# Design review: a minibinder against a Sphingomonadaceae zinc-binding domain protein

## The starting design

The starting design was a 70-residue minibinder with this sequence: NPLSKRDRELVTIILSIINMQIDPDAPVDEIERNLRSLIAELENPRARRIMERLAKDFLALVRALRAASQ

Its target was a zinc-binding domain-containing protein from Sphingomonadaceae, or possibly one domain of it: MQTRDGITHDHDRQTTSIFEAAHWGYTVKVECRCRRVGLFEPHGLWWKFHRKGWTDDFRDAVRCFYCTSCSKRYGRKVRPVSIETTRQPLRIKFPPPDEREWKKAVSRHRG

Predicted starting complex, target first:
């Protein structure tokens, strides 16, 4: 039976959203078919998506990025092929979330 | 010549900014200032020259893309 603290110690859990990446402390890695990557600090990235009203599930979020190199090559915005978590150091940092809104999101996740 | 650990980390950050953009994104001048600050921290002069060239090409691209959207 899970406790009300809501924190699990199951390290097998697969992260599938920017919120979950931020909650568990993983870097968000965005990769294009050409193998170029962007590495994002997840809390500020979540806040950016949240403010825009964008869905942060990785399957949807991938369409909000573009690879600059491929976009130049093909003359149109080319979307990356994957978003996943990684333990690599945090890289691109956007402004952090409003603390009140972050706490509300954590509360909803726990239950 | 191999880069120091510090310079490798800086290059990774600079390349992440250059490689992957969110649509729409921060003002171009803000992106430029951030890139210039990071590049200025590089100790290796060859790495600095390479990153400067990549940043220049990237910023020209971003400015062109935004002008086309107006």
């Amino acid at each position: 039976m899970q406790t009300r603290d809501g924190i699990t110690h199951d390290h097998d859990r697969q992260t599938t959203s920017i919120f979950e990446a931020a909650h568990w402390g993983y870097t968000v890695k965005v990769e294009c078919r050409c193998r170029r990557v962007g590495l994002f600090e997840p809390h500020g990235l979540w806040w950016k998506f949240h403010r825009k009203g964008w869905t942060d599930d990785f399957r949807d979020a991938v369409r909000c990025f573009y690879c600059t190199s491929c976009s130049k090559r093909y003359g149109r915005k080319v979307r990356p092929v994957s978003i996943e978590t990684t333990r690599q150091p945090l890289r691109i940092k956007f402004p952090p979330p409003d603390e009140r809104e972050w706490k509300k999101a954590v509360s909803r996740h726990r239950g | 010549n191999p880069l120091s650990k510090r310079d490798r980390e800086l290059v990774t950050i600079i390349l992440s900014i250059i490689n992957m953009q969110i649509d729409p994104d921060a003002p171009v001048d803000e992106i430029e200032r951030n890139l210039r600050s990071l590049i200025a921290e590089l100790e290796n002069p060859r790495a600095r020259r390479i990153m400067e060239r990549l940043a220049k090409d990237f910023l020209a691209l971003v400015r062109a893309l935004r002008a086309a959207s107006q």

The binder's short strand paired with the target, backbone to backbone, through hydrogen bonds from Asn19, Gln21 and Asp23 to target Thr68, Tyr66 and Cys64, respectively. Binder Met20 and Ile22 sat among mostly hydrophobic side chains, while the following loop offered Asp23 and Asp25 to basic ones. Helix 1 lay against target Arg91 and Ile92, and helix 3 covered target Tyr66, Thr68 and Lys72.

All structures, and all judgments of whether a mutation strengthened, weakened or preserved binding, were computed rather than measured. Each round mutated the incumbent, the best design up to that point.

## Round 1: L61Q+L65Y

L61Q+L65Y, both in helix 3, was predicted to impair binding and was set aside. Binder Leu61 had rested on target Thr68 and Lys72, whereas glutamine reached only Lys72. Tyrosine at position 65 traded target Tyr66 for Lys77. Reduced nonpolar coverage of this surface was a plausible cause, though neither mutation could be blamed individually.

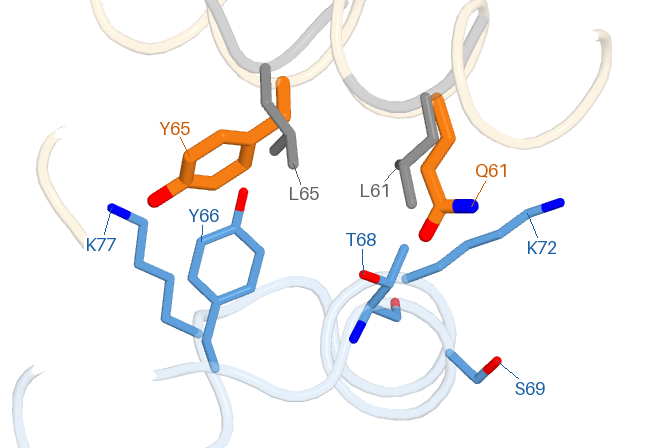
L61Q+L65Y near target Tyr66, Thr68, Lys72 and Lys77, with old side chains gray, new ones orange and target residues blue. Each close-up shows one of several predicted models, with close polar atoms joined by dashes; only those that persist from model to model count as bonds in the text.

## Round 2: S16L+I22Y

With S16L+I22Y, computed binding went down sharply, and the variant could not be placed reliably. In the incumbent, Ser16 hydrogen-bonded to the backbone of target Leu39, and Ile22 nestled among target Lys48, Trp54, Phe65 and Phe94. Leucine lacks serine's hydroxyl, and tyrosine may have overfilled the isoleucine's site; either could have been responsible.

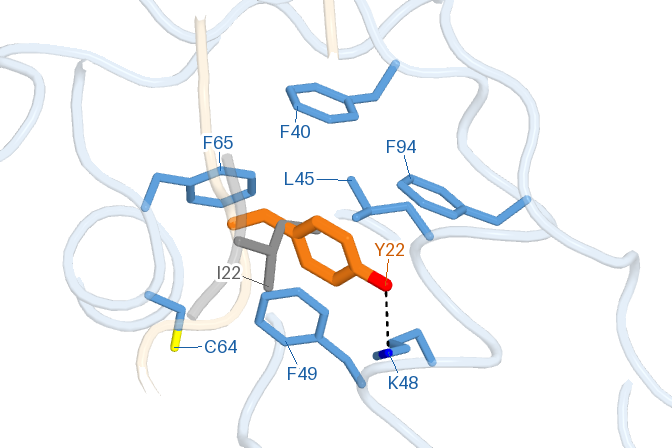
I22Y among target Phe40, Leu45, Lys48, Phe65 and Phe94.

## Round 3: L65F

L65F was predicted to be tolerated, without enough benefit to displace the starting design. The phenylalanine kept leucine's contact with target Tyr66 and extended to Ser71. Helix 3 apparently had room for a ring here, but the wider contact made no evident difference.

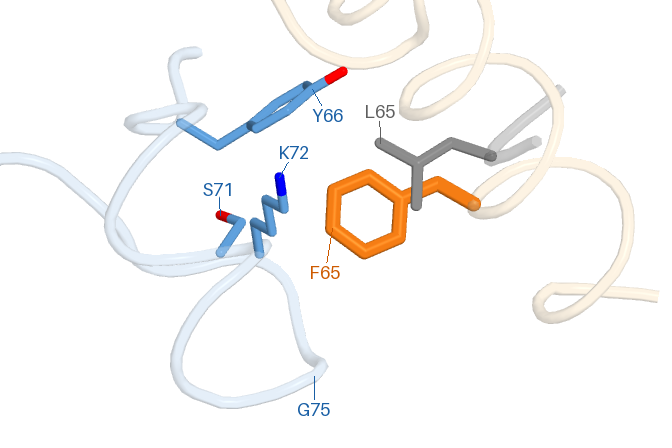
L65F beside target Tyr66, Ser71 and Lys72.

## Round 4: N19M

N19M was predicted to be severely damaging, and no dependable bound arrangement emerged. At the end of helix 1, Asn19 had leaned on target Arg36 and hydrogen-bonded to the backbone of target Val37. Methionine cannot replace that amide bond, which probably helped align the adjoining binder strand.

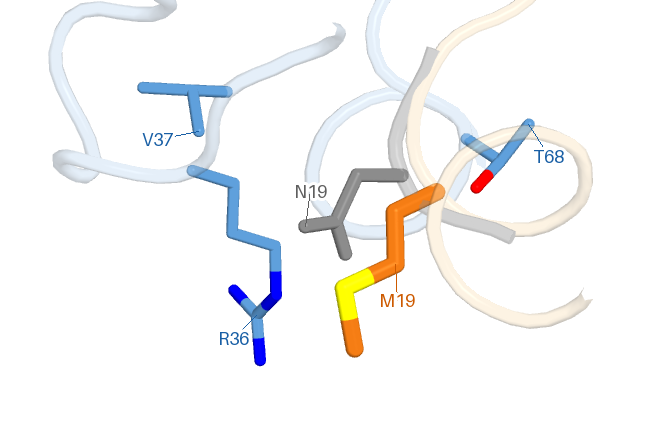
N19M with target Arg36, Val37 and Thr68.

## Round 5: L61F

L61F was predicted to improve binding and became the incumbent. Binder Phe61 retained the contacts with target Thr68 and Lys72 and added Ser71, although binder Gln21 stopped touching Thr68. A broad ring likely covered this helical patch, including the hydrocarbon stem of the lysine, more fully than leucine had.

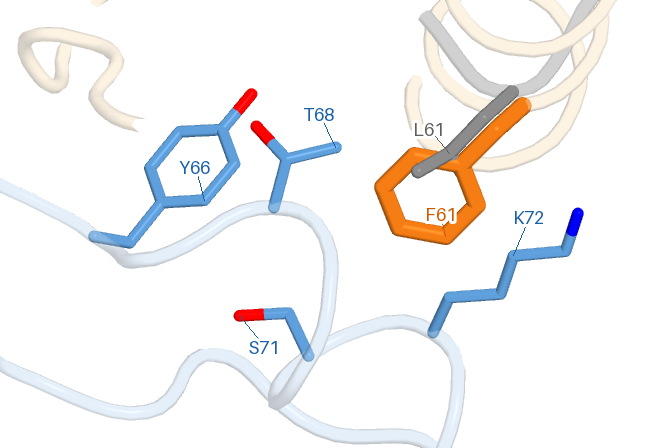
L61F alongside target Tyr66, Thr68, Ser71 and Lys72.

## Round 6: L10I

L10I left computed binding essentially unchanged and was not kept. Neither side chain at this helix 1 position engaged the target consistently. Elsewhere, binder Asn19 gained a backbone hydrogen bond to target Thr68 and binder Gln21 touched that residue again, with no apparent benefit.

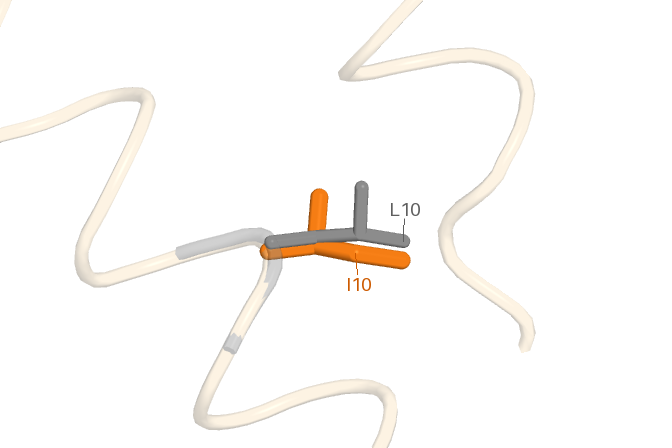
L10I, with no target residue near enough to draw.

## Round 7: T12R+S37A

Computed binding went down with T12R+S37A, so the L61F design stayed. Binder Thr12 had rested against target Leu90, while arginine merely grazed target Gln88. Position 37, in helix 2, made no lasting contact in either form. The lost packing offered one explanation, but an effect of S37A on the fold could not be excluded.

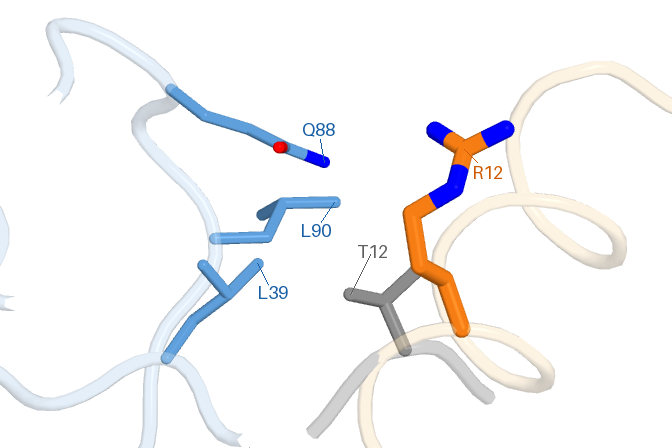
T12R near target Leu39, Gln88 and Leu90.

## Round 8: V62W

V62W, in helix 3, was predicted to impair binding greatly. Tryptophan settled against target Tyr66, which valine had only brushed, and binder Met20 gained contact with target Gly38. However, binder Leu65 lost Tyr66, and binder Asn19 lost its hydrogen bond to target Val37. The bulky indole seemed to win its contact by disturbing the surrounding interface.

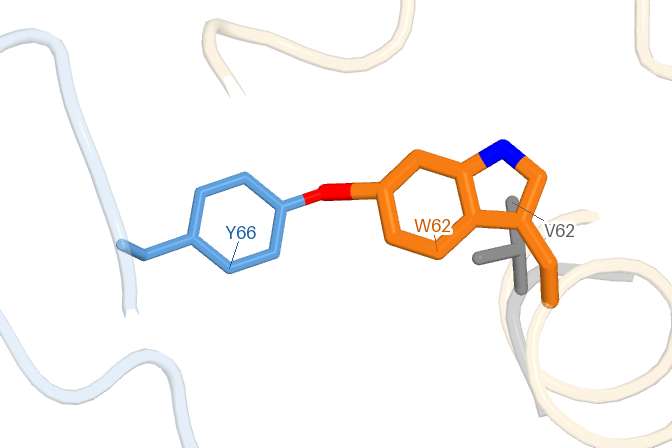
V62W next to target Tyr66.

## Round 9: M20S

M20S sent computed binding far down, leaving no trustworthy model of the complex. From the binder strand, Met20 had reached target Val30, Glu31, Val37, Phe40, Phe65, Cys67 and Pro80. A long, flexible, nonpolar side chain suits such a pocket, and the short, polar serine presumably left it largely empty.

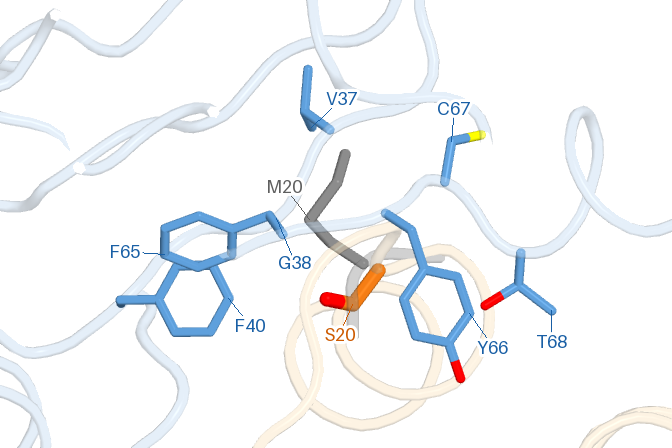
M20S, laid onto the earlier design's pose, with target Val37, Phe40, Phe65 and Cys67.

## Round 10: D23Y

D23Y was predicted to be highly damaging, and the variant's position on the target was uncertain. Binder Asp23, just after the strand, had formed salt bridges with target Lys77 and Arg79 while lying against Tyr66. Replacing a compact acid with a large neutral ring removed that charge match and may also have strained the backbone pairing with target Cys64.

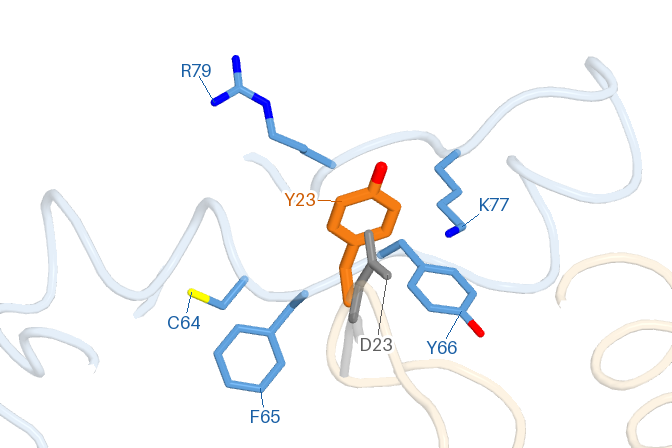
D23Y with target Cys64, Tyr66, Lys77 and Arg79.

## Round 11: D25I

D25I was predicted to impair binding and was dropped. In this incumbent, loop residue Asp25 had no persistent partner, despite its salt bridge to target Lys48 in the starting design. Isoleucine only skimmed target Tyr66. These contacts did not explain the decline.

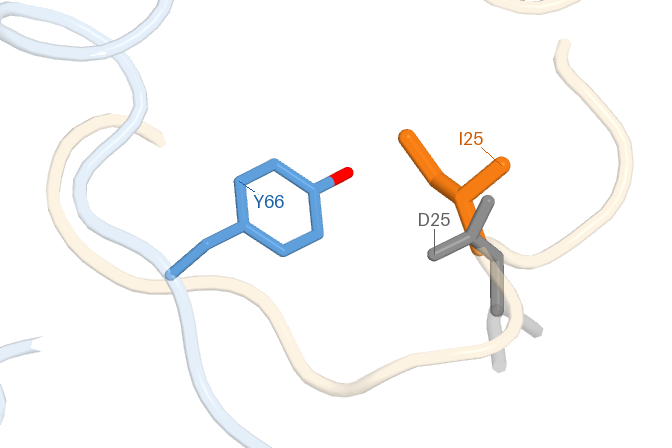
D25I near target Tyr66.

## Round 12: L65F+S69E

Computed binding went up with L65F+S69E, and both mutations joined L61F in the incumbent. Binder Phe65 kept leucine's contacts with target Tyr66 and Lys77 and added Ser71 and Arg76. Binder Glu69 formed a salt bridge with target Lys77, where serine had lacked a partner. The neutral result in round 3 suggested that the new charge mattered, but that test lacked Phe61 and S69E was never tried alone, so the credit belonged to the pair.

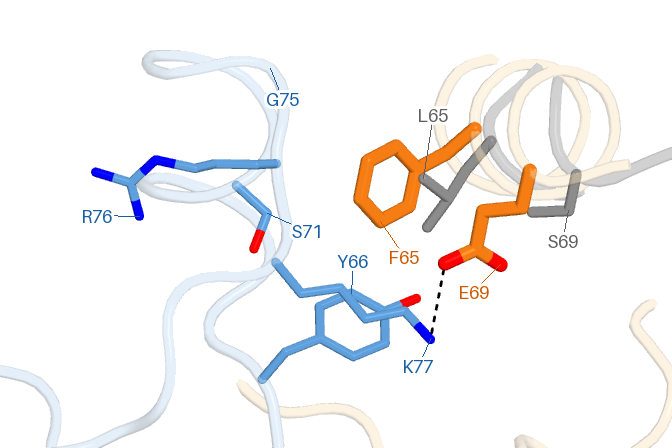
L65F+S69E beside target Tyr66, Ser71, Arg76 and Lys77.

## Round 13: I18T+F65N

I18T+F65N was predicted to impair binding severely. Binder position 18 kept its hydrogen bond to target Thr68, which used the binder's backbone. Binder Asn65 made only glancing contact with target Tyr66 and Lys77 and no longer reached Ser71 or Arg76. Losing the aromatic cover was the more visible change, although threonine might also have destabilized helix 1.

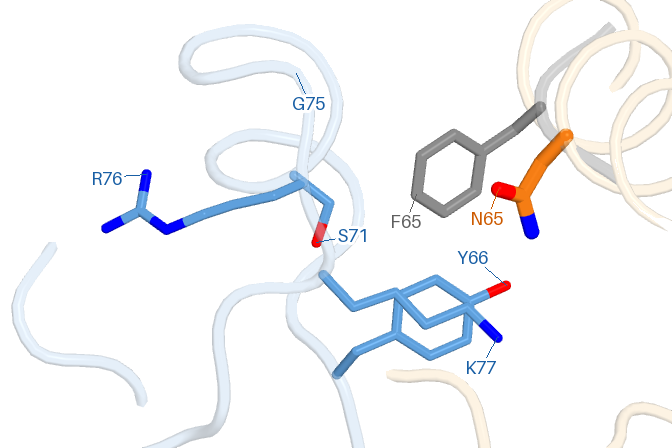
F65N against target Tyr66, Ser71, Arg76 and Lys77.

## Round 14: P24G

P24G was predicted to be advantageous and was carried forward. Proline had lain against target Trp54; glycine instead made a backbone hydrogen bond to target Lys52. Binder Asp23 shifted its packing from target Tyr66 to Cys64, and binder Phe65 lost target Ser71. Freed from proline's ring, the loop may have adopted a better-fitting conformation.

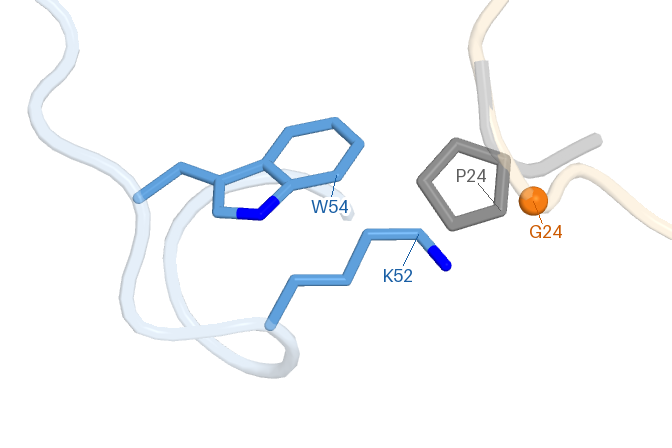
P24G with target Lys52 and Trp54.

## Round 15: I13V+D25G

I13V+D25G was predicted to be tolerated, and the incumbent stayed. Binder Ile13 had only brushed target Arg91 and Ile92, whereas valine rested on Leu90. Glycine removed the salt bridge that binder Asp25 once more made with target Lys48. Either that bridge contributed little or the valine offset its loss.

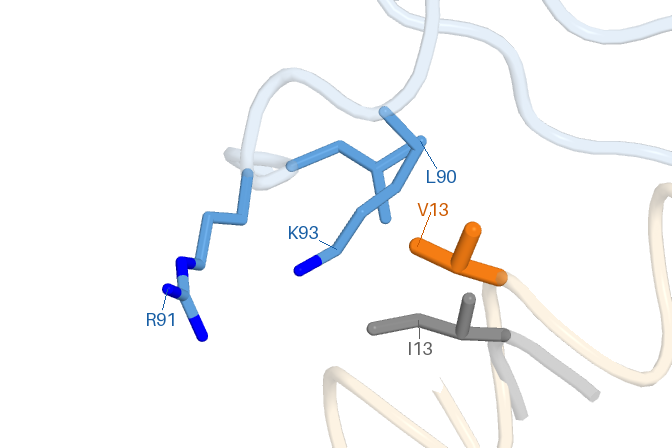
I13V near target Leu90, Arg91 and Lys93.

## Round 16: L10I

L10I, now tried in the P24G incumbent, again left computed binding level and was not adopted. As before, neither isomer had a regular partner on the target, consistent with a conservative exchange outside the interface.

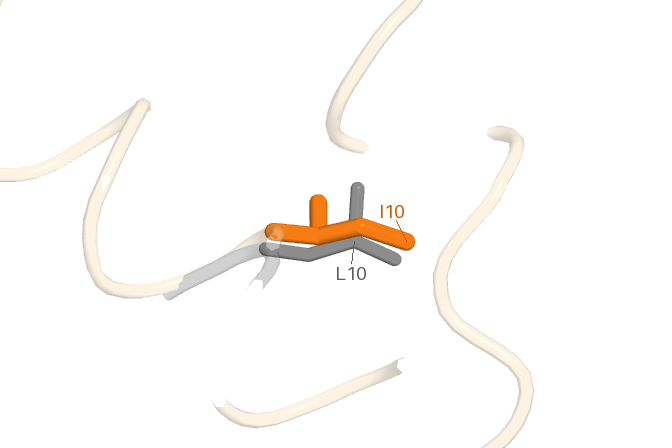
L10I in the binder, with the target too distant to be drawn.

## Round 17: D25E

D25E was predicted to be damaging, so aspartate remained. Despite carrying the same charge, glutamate lost the salt bridge to target Lys48 and lightly touched Tyr66, as isoleucine had. Since glycine had been tolerated alongside I13V, a poor fit of larger side chains in this loop seemed likelier than a strict need for the bridge.

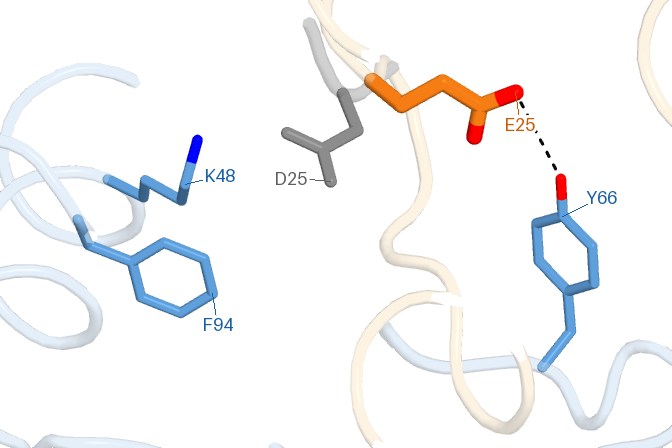
D25E with target Lys48, Tyr66 and Phe94.

## Round 18: L54K

L54K was predicted to be neutral for binding and was not retained. This helix 3 position stayed clear of lasting target contact with either residue, which may be why adding a positive charge mattered little.

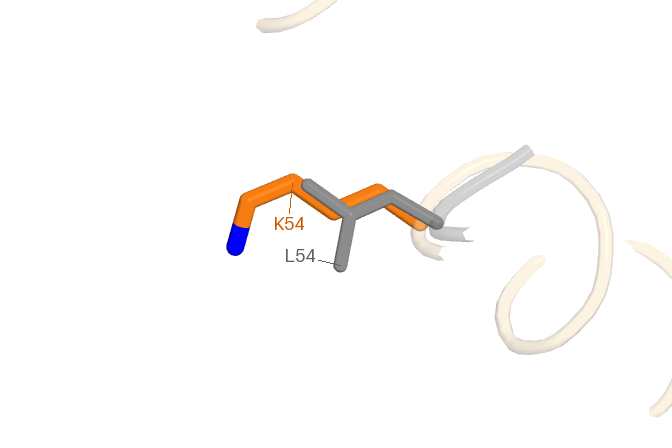
L54K, with no target residue in drawing range.

## Round 19: E9D

Computed binding held steady with E9D, leaving the incumbent in place. Both acids at this helix 1 position lay against target Leu90, so glutamate's extra length appeared unnecessary.

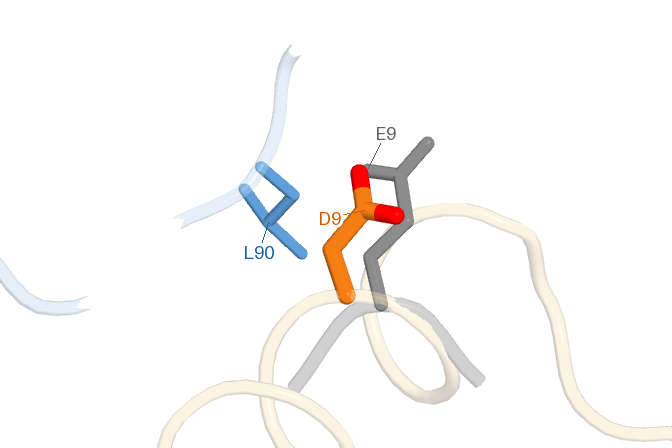
E9D beside target Leu90.

## The best design

The best design carried P24G+L61F+L65F+S69E and had this sequence: NPLSKRDRELVTIILSIINMQIDGDAPVDEIERNLRSLIAELENPRARRIMERLAKDFLAFVRAFRAAEQ

Its predicted binding was far better than that of the starting design, and its interface was modelled with confidence. It preserved the strand pairing, with a loop that now reached target Lys52 and a more aromatic, more acidic face on helix 3.

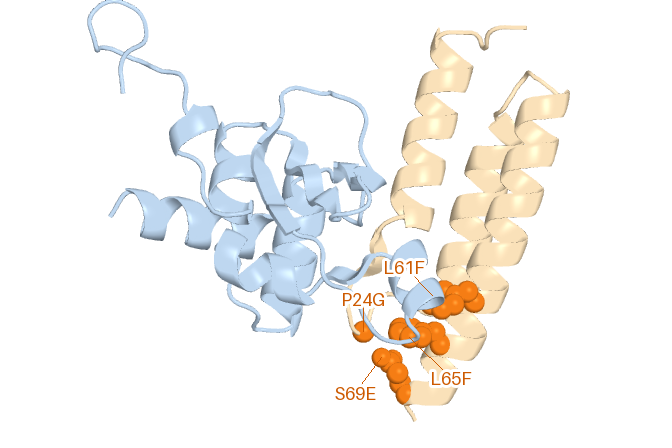
The whole final complex, with the target pale blue, the binder pale orange and side chains that differ from the start as orange spheres.

## What this target wants from a binder

The predictions favored an intact segment from binder Asn19 to Asp23, paired with the target backbone from Cys64 to Thr68. Within it, they favored a hydrogen-bonding amide at 19, a long nonpolar side chain at 20 and a compact acid at 23 facing target Lys77 and Arg79. The one replacement tried at each was very costly. Binder Ser16 and Ile22 also looked worth preserving as a small hydroxyl and a branched hydrophobe, though they were only changed together.

Around that core, the predictions favored phenylalanine at binder position 61, over target Thr68, Ser71 and Lys72, and phenylalanine at 65 combined with glutamate at 69, near target Tyr66 and Lys77. In the binder loop, they preferred glycine to proline at 24 and a small residue such as aspartate at 25. Binder positions 9, 10 and 54 were indifferent to the mutations tried.

The predictions argued against tryptophan at binder position 62 and isoleucine or glutamate at 25. Less certainly, because the evidence came from paired mutations, they also disfavored arginine at 12 and polar amides at 61 or 65. Added bulk was best reserved for sites where it extended the modelled contact without disturbing the hydrogen bonds around the strand.